User: Which surface of the target does this minibinder cover? The target is a RelE/ParE family toxin of a type II toxin-antitoxin system, from unclassified Actinomycetota.

Target: MEFTATPEFLEVYTILDDPTAECVDRAIRRVLVQPDSAWARQNRVVGELGSSWLIALRCHGHDLALYWRQVEAESVELLLLLRQ

Starting binder: ESREEELLRAIRKFLKERLKEPESENFKITIKEVDDDYYEINIEDPDGNEAILSVGKDESDDDILNNVLKAILLMFYLSDYLEEEENQ

Predicted complex (target, then binder):
Amino acid sequence: MEFTATPEFLEVYTILDDPTAECVDRAIRRVLVQPDSAWARQNRVVGELGSSWLIALRCHGHDLALYWRQVEAESVELLLLLRQ
Amino acid sequence: ESREEELLRAIRKFLKERLKEPESENFKITIKEVDDDYYEINIEDPDGNEAILSVGKDESDDDILNNVLKAILLMFYLSDYLEEEENQ
């Protein structure tokens, strides 16, 4: 499974502290290993260009959201990482 | 009143506080029990975009409300993202 990341995703990801980045890395890996799993697809947003997926994360007391979509059968795009 | 009705009322109040009145009223929100463990929350904007959330019945109201907000923010992000792609 290959992946790309948007500039918006990377702006947030690159400023994370190490423990939070590791937490996000585990979530990304779960998506890449099993993109069809119920966990990876727990929340869906449907628009004109198809489905995007939202995963709520709790990393060391921080609330985050990982937003992703399937681009091709073997390719995923990491759309946004939201920290609250 | 059912749990679904309580939750719907909480979501409406939360969105009214976060999104300003006109935008909060523009979403169609439905909640249904899927099975013994989950609710499904469907949120539809005026453009026909949908967010379909699977939430556990034992999740706190705060966690559920935050997930609803995250889904709505993704709906807004995707609208802006698609506009930028078309302009480039």
């Amino acid at each position: 499974m290959e992946f790309t990341a948007t500039p918006e995703f990377l702006e947030v990801y690159t400023i994370l502290d190490d423990p939070t980045a590791e937490c996000v890395d585990r979530a990304i890996r779960r998506v890449l290993v099993q993109p069809d799993s119920a966990w990876a697809r727990q929340n869906r947003v449907v628009g004109e260009l198809g489905s995007s997926w939202l995963i709520a994360l709790r990393c060391h007391g921080h609330d985050l959201a990982l937003y992703w979509r399937q681009v091709e059968a073997e390719s995923v795009e990491l759309l946004l990482l939201l920290r609250q | 009143e059912s749990r679904e009705e309580e939750l719907l009322r909480a979501i409406r109040k939360f969105l009214k506080e976060r999104l300003k009145e006109p935008e909060s009223e523009n979403f169609k929100i439905t909640i249904k029990e899927v099975d013994d463990d989950y609710y499904e929350i469907n949120i539809e904007d005026p453009d026909g975009n949908e967010a379909i959330l699977s939430v556990g019945k034992d999740e706190s109201d705060d966690d559920i409300l935050n997930n609803v907000l995250k889904a709505i923010l993704l709906m807004f992000y995707l609208s802006d993202y698609l506009e930028e792609e078309e302009n480039q």

Model: It covers one face of the target's sheet. The binder's third strand pairs with target residues Gln42 to Val46, and its third helix lies across target Val45, Leu54, Tyr67 and Leu80. All structures and binding changes here are computed from modelled interfaces, not measured. Each mutant is compared with the reference, the best design so far. Mutated residues are the binder's, and their partners are the target's unless specified.

User: What about leucine 73 to methionine with leucine 78 to phenylalanine? Leu73 grazes target Tyr67, Leu82 and Gln84, and Leu78 grazes Val45 and Ser52.

Model: The pair is expected to hurt. No reliable pose emerges, so the cause is unclear.

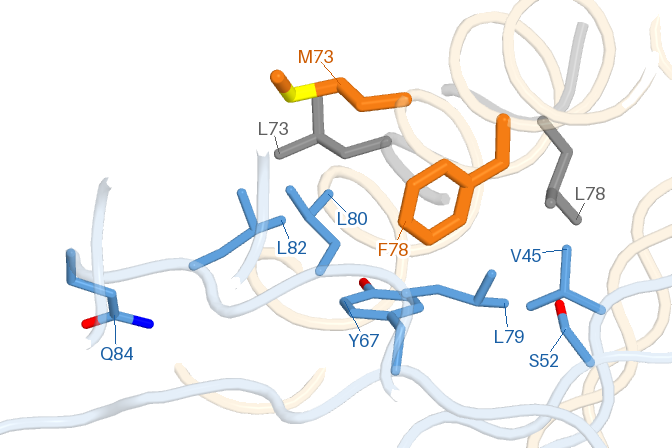
Leucine 73 to methionine and leucine 78 to phenylalanine near Tyr67 and Val45, with old side chains gray, new ones orange and target residues blue. Here and below, any dashes link polar atoms that lie close in one sampled model; the discussion ignores those that don't recur across predictions.

User: And leucine 73 to glutamate, plus leucine 82 to phenylalanine? Binder Leu82 rests on Leu49.

Model: These are also expected to hurt, leaving the pose uncertain. A charge near hydrophobic residues may be costly, but neither mutation is isolated.

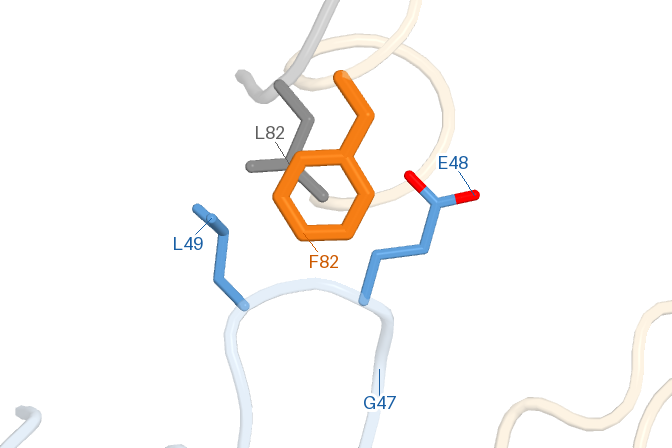
Leucine 82 to phenylalanine near Glu48 and Leu49.

User: Leu74 sits against Val45 and Tyr67, and Tyr77 against Leu80. How about leucine 74 to phenylalanine with tyrosine 77 to tryptophan?

Model: This is expected to help greatly, and the mutant becomes the reference. Phe74 adds Ser52 and Leu79 to the old contacts, while Trp77 adds Glu8 and Leu79. Binder Lys70 gains a salt bridge with target Asp63, and binder Tyr81 meets Thr6. The larger rings probably cover this hydrophobic patch more fully, though their separate shares are unknown.

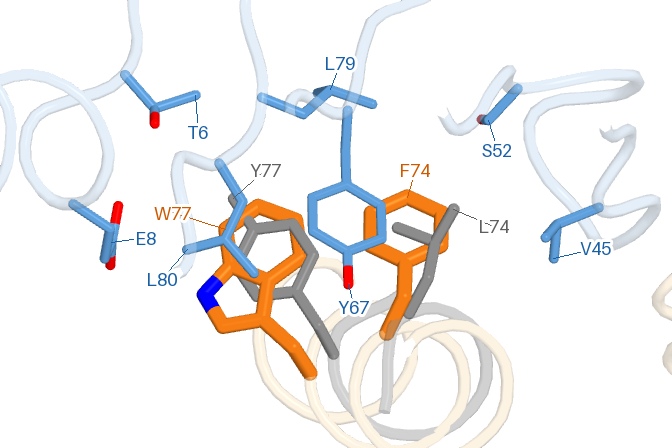
Leucine 74 to phenylalanine and tyrosine 77 to tryptophan among Glu8, Val45, Tyr67, Leu79 and Leu80.

User: What of alanine 51 to glutamate with serine 54 to methionine? Ala51 brushes Arg44 and Val45, and Ser54 makes a backbone hydrogen bond to Asn43.

Model: Together they are expected to hurt badly. The model finds no convincing pose, perhaps because longer side chains disturb the strand pairing.

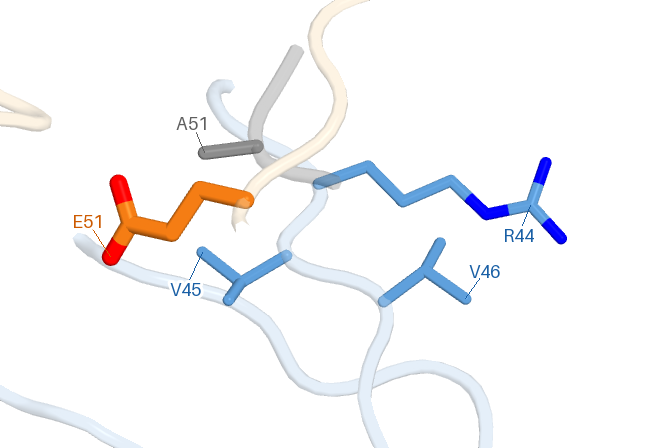
Alanine 51 to glutamate beside Arg44, Val45 and Val46.

User: Suppose we change leucine 78 to serine and glutamate 84 to aspartate? Leu78 now leans on Leu49, and Glu84 lies near the like-charged Glu8.

Model: That is expected to hurt a great deal. Neither new residue keeps a steady contact, and binder Tyr81 leaves Thr6. Lost hydrophobic packing plausibly outweighs any relief of repulsion.

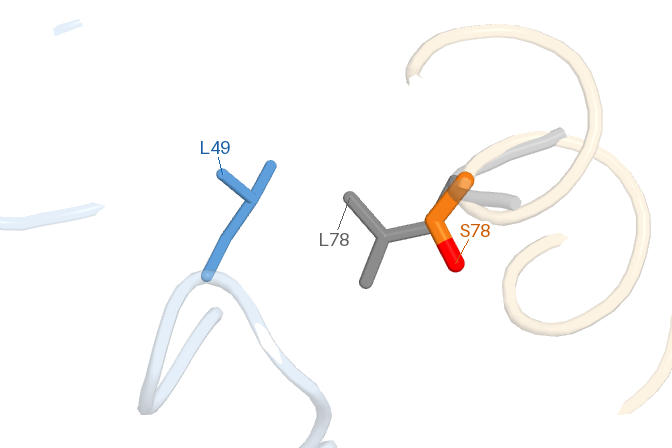
Leucine 78 to serine near Leu49.

User: Ala71 only skims Leu54. What does alanine 71 to methionine do?

Model: It is expected to hurt considerably. Met71 reaches Asn43, Val45 and Leu54, but binder Ile52 loses its packing on Arg44, and binder Lys70 comes off Leu54. The added bulk seems to displace its neighbours.

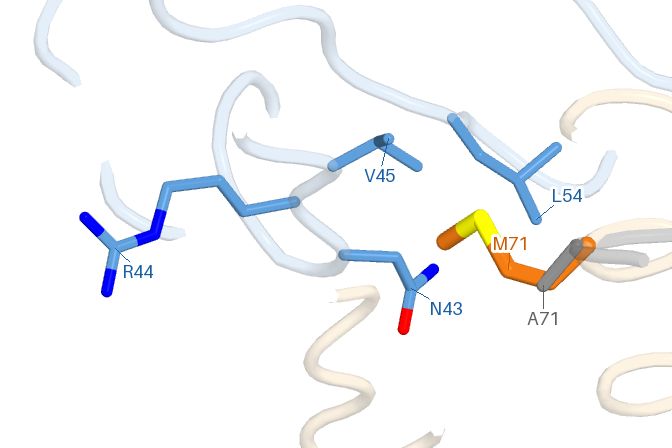
Alanine 71 to methionine among Asn43, Val45 and Leu54.

User: How do glutamate 50 to arginine and lysine 70 to histidine fare? Glu50 pairs backbones with Val46. Lys70 touches Leu54, Ala65 and Gln84, bridges to target Asp63 and makes a backbone hydrogen bond to Tyr67.

Model: They are expected to hurt sharply. Both backbone bonds survive, but His70 lacks the salt bridge and the Gln84 contact. Histidine's shorter reach and weaker charge may matter, though Arg50 could contribute.

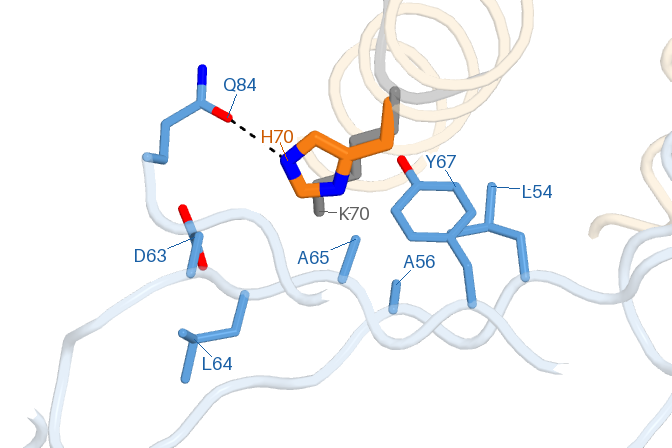
Lysine 70 to histidine near target Leu54, Asp63, Ala65 and Gln84.

User: Back beside Arg44 and Val45, what about alanine 51 to leucine?

Model: By itself it is expected to hurt severely, with no dependable pose. Like the glutamate mutant, it suggests there is little room here.

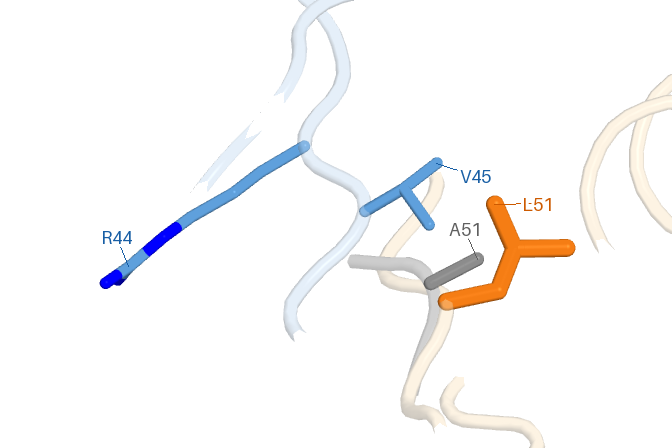
Alanine 51 to leucine beside Arg44 and Val45.

User: And alanine 71 to lysine, next to Leu54?

Model: Lysine is expected to hurt heavily, and the binder's placement becomes uncertain. Taken with methionine, this implies that long side chains fit poorly here.

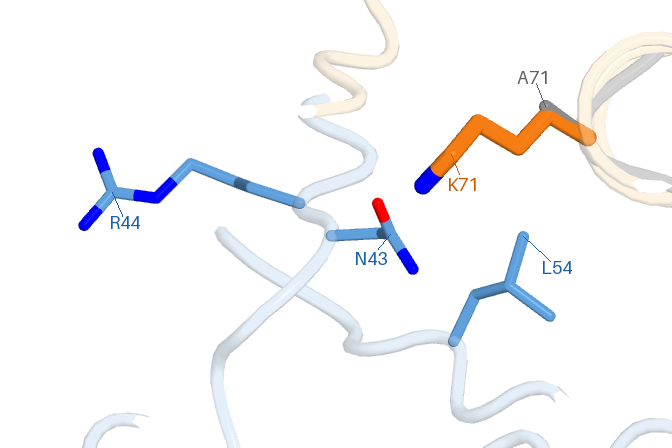
Alanine 71 to lysine, overlaid on the reference pose near Asn43 and Leu54.

User: Asn67 lightly touches Leu54 and Ala56. What happens with asparagine 67 to phenylalanine?

Model: The mutation is expected to hurt. Phe67 lies against Asn43, Leu54 and Ala56, but binder Lys70 loses Leu54, Ala65 and its salt bridge, and the two chains' Asp63 residues come close. The ring probably crowds the lysine out.

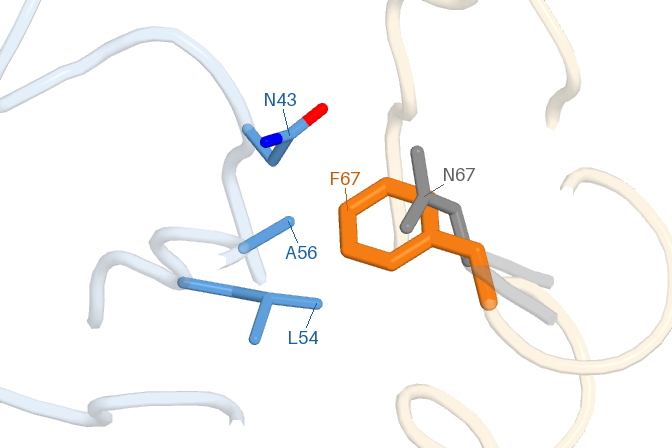
Asparagine 67 to phenylalanine among Asn43, Leu54 and Ala56.

User: What about isoleucine 52 to leucine with lysine 70 to leucine? Ile52 pairs backbones with Arg44 and packs against it, while Lys70 holds its salt bridge.

Model: The combination is expected to hurt substantially. Leu52 keeps only the backbone bond, and Leu70 adds Ala56 but cannot form the bridge. Binder Ser54 and Tyr81 also lose Asn43 and Thr6, respectively. Extra hydrophobic contact apparently cannot compensate.

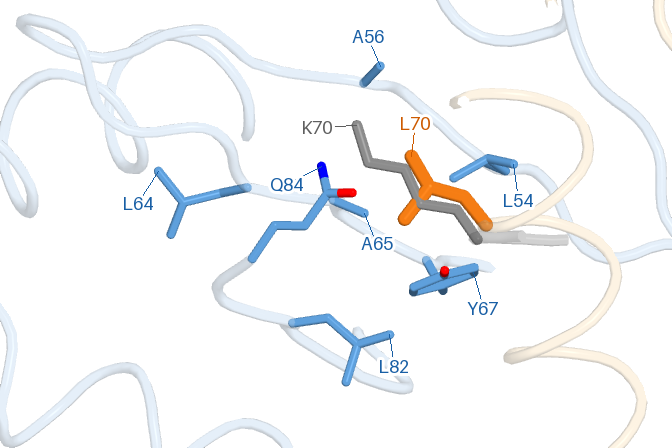
Lysine 70 to leucine near Leu54, Ala56, Ala65 and Gln84.

User: And glutamate 4 to arginine with lysine 70 to glycine? Glu4 has no steady partner, whereas Lys70 has several.

Model: This mutant is expected to hurt markedly. Arg4 finds no partner either, and Gly70 retains just the backbone bond to Tyr67. Removing the lysine side chain is the likelier cause, especially as glycine also tends to destabilize helices.

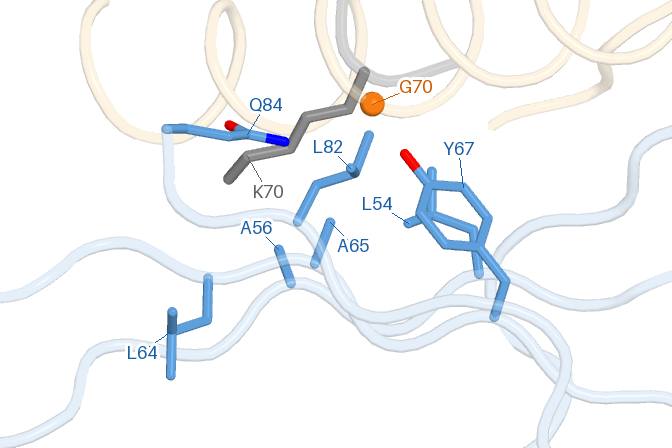
Lysine 70 to glycine near Leu54, Ala65 and Tyr67.

User: Phe74 contacts Val45, Ser52, Tyr67 and Leu79, and binder Leu82 contacts Glu48 and Leu49. What of phenylalanine 74 to threonine with leucine 82 to phenylalanine?

Model: They are expected to hurt badly, and no trustworthy pose remains. Threonine may leave the hydrophobic patch underfilled, but Phe82 also appears in an earlier unfavorable pair.

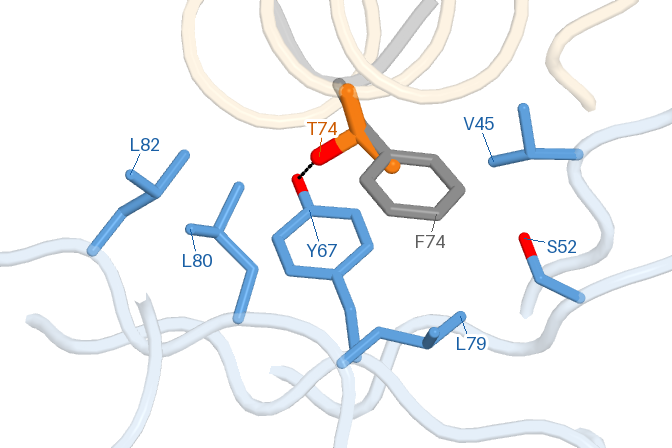
Phenylalanine 74 to threonine among Val45, Ser52, Tyr67 and Leu79.

User: How about serine 54 to valine, at the backbone bond to Asn43?

Model: Valine is expected to hurt. It keeps that bond and adds backbone pairing with Gln42, so the contacts do not explain the result.

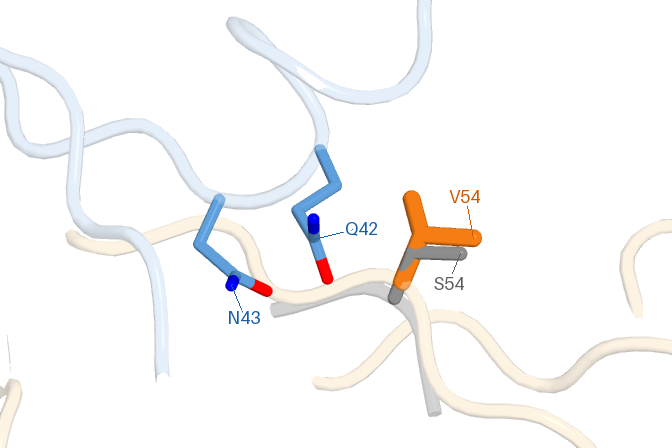
Serine 54 to valine beside Gln42 and Asn43.

User: What does isoleucine 52 to leucine do alone, against Arg44?

Model: It is expected to hurt, though less than when combined with Leu70. The backbone bond stays and the packing goes. Isoleucine's beta-branched shape probably suits this strand better.

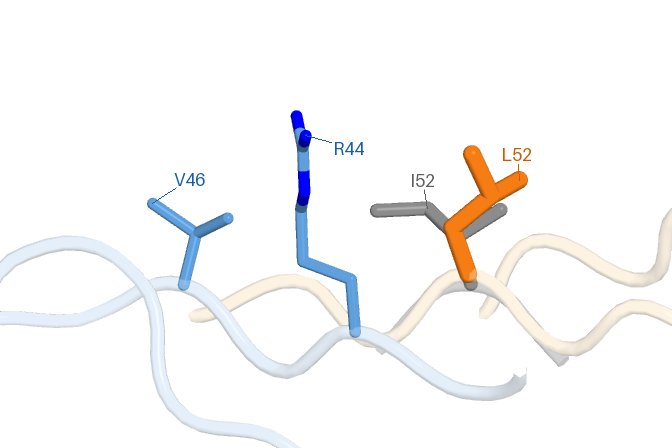
Isoleucine 52 to leucine near Arg44 and Val46.

User: And leucine 53 to tyrosine with tyrosine 81 to phenylalanine? Leu53 rests on Asn43, while Tyr81 touches Thr6 and hydrogen-bonds to Glu77.

Model: These are expected to hurt greatly, giving no clear pose. Phenylalanine lacks the bonding hydroxyl and Tyr53 adds bulk, so either could be responsible.

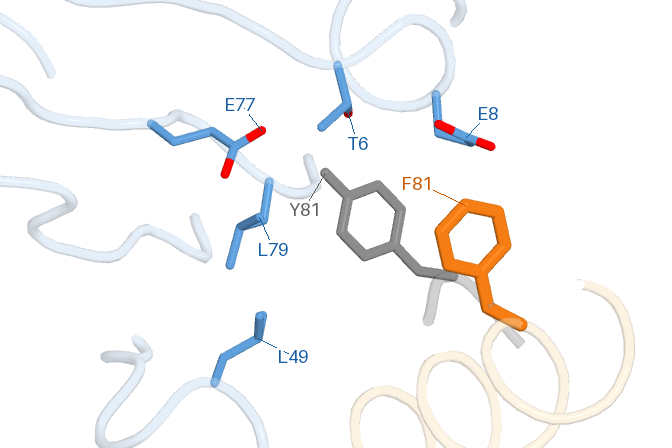
Tyrosine 81 to phenylalanine, overlaid on the reference pose near Thr6 and Glu77.

User: What about asparagine 67 to leucine, at that light contact with Leu54 and Ala56?

Model: Leucine is expected to help a great deal, making this the new reference. Leu67 nestles against Asn43 and Leu54, and binder Lys70 keeps its salt bridge. Leucine seems to supply hydrophobic contact without phenylalanine's crowding. A like-charge approach between binder Glu86 and target Glu48 also disappears.

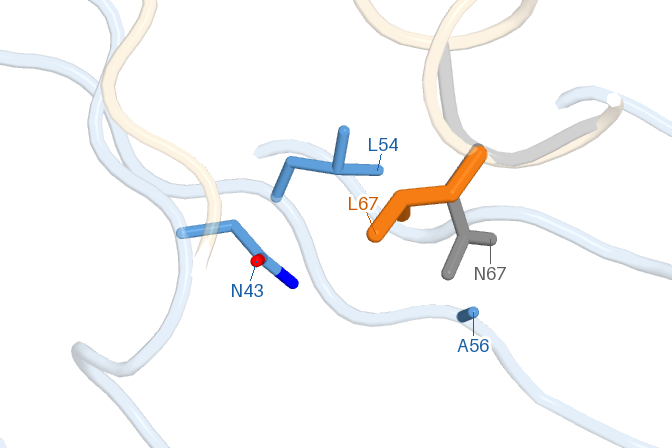
Asparagine 67 to leucine among Asn43, Leu54 and Ala56.

User: Which design is best overall, and what does this target want?

Model: The best carries asparagine 67 to leucine, leucine 74 to phenylalanine and tyrosine 77 to tryptophan. It is predicted to bind far better than the start, with a confidently modelled interface.

Final binder: ESREEELLRAIRKFLKERLKEPESENFKITIKEVDDDYYEINIEDPDGNEAILSVGKDESDDDILNLVLKAILFMFWLSDYLEEEENQ

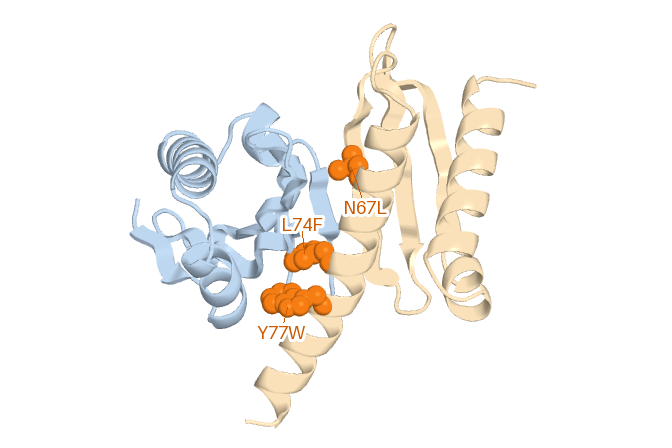
The whole final complex, with the target pale blue, the binder pale orange and the changed side chains as orange spheres.

The predictions favor large aromatics at binder positions 74 and 77, covering target Val45, Tyr67, Leu79 and Leu80, and a medium hydrophobic side chain at 67 against target Leu54. They favor keeping binder Lys70, which combines packing with a salt bridge to target Asp63, and binder Asp63 remains paired with target Arg58. Along the binder's strand, they favor backbone pairing with target Arg44 and Val46, with isoleucine at 52 and serine at 54.

They disfavor enlarging binder Ala51 or Ala71, or placing phenylalanine at 67. Binder Leu73, Leu78, Tyr81 and Leu82 look safest unchanged, though that evidence comes only from paired mutations. Added contacts appear to pay here only when the neighbouring ones survive.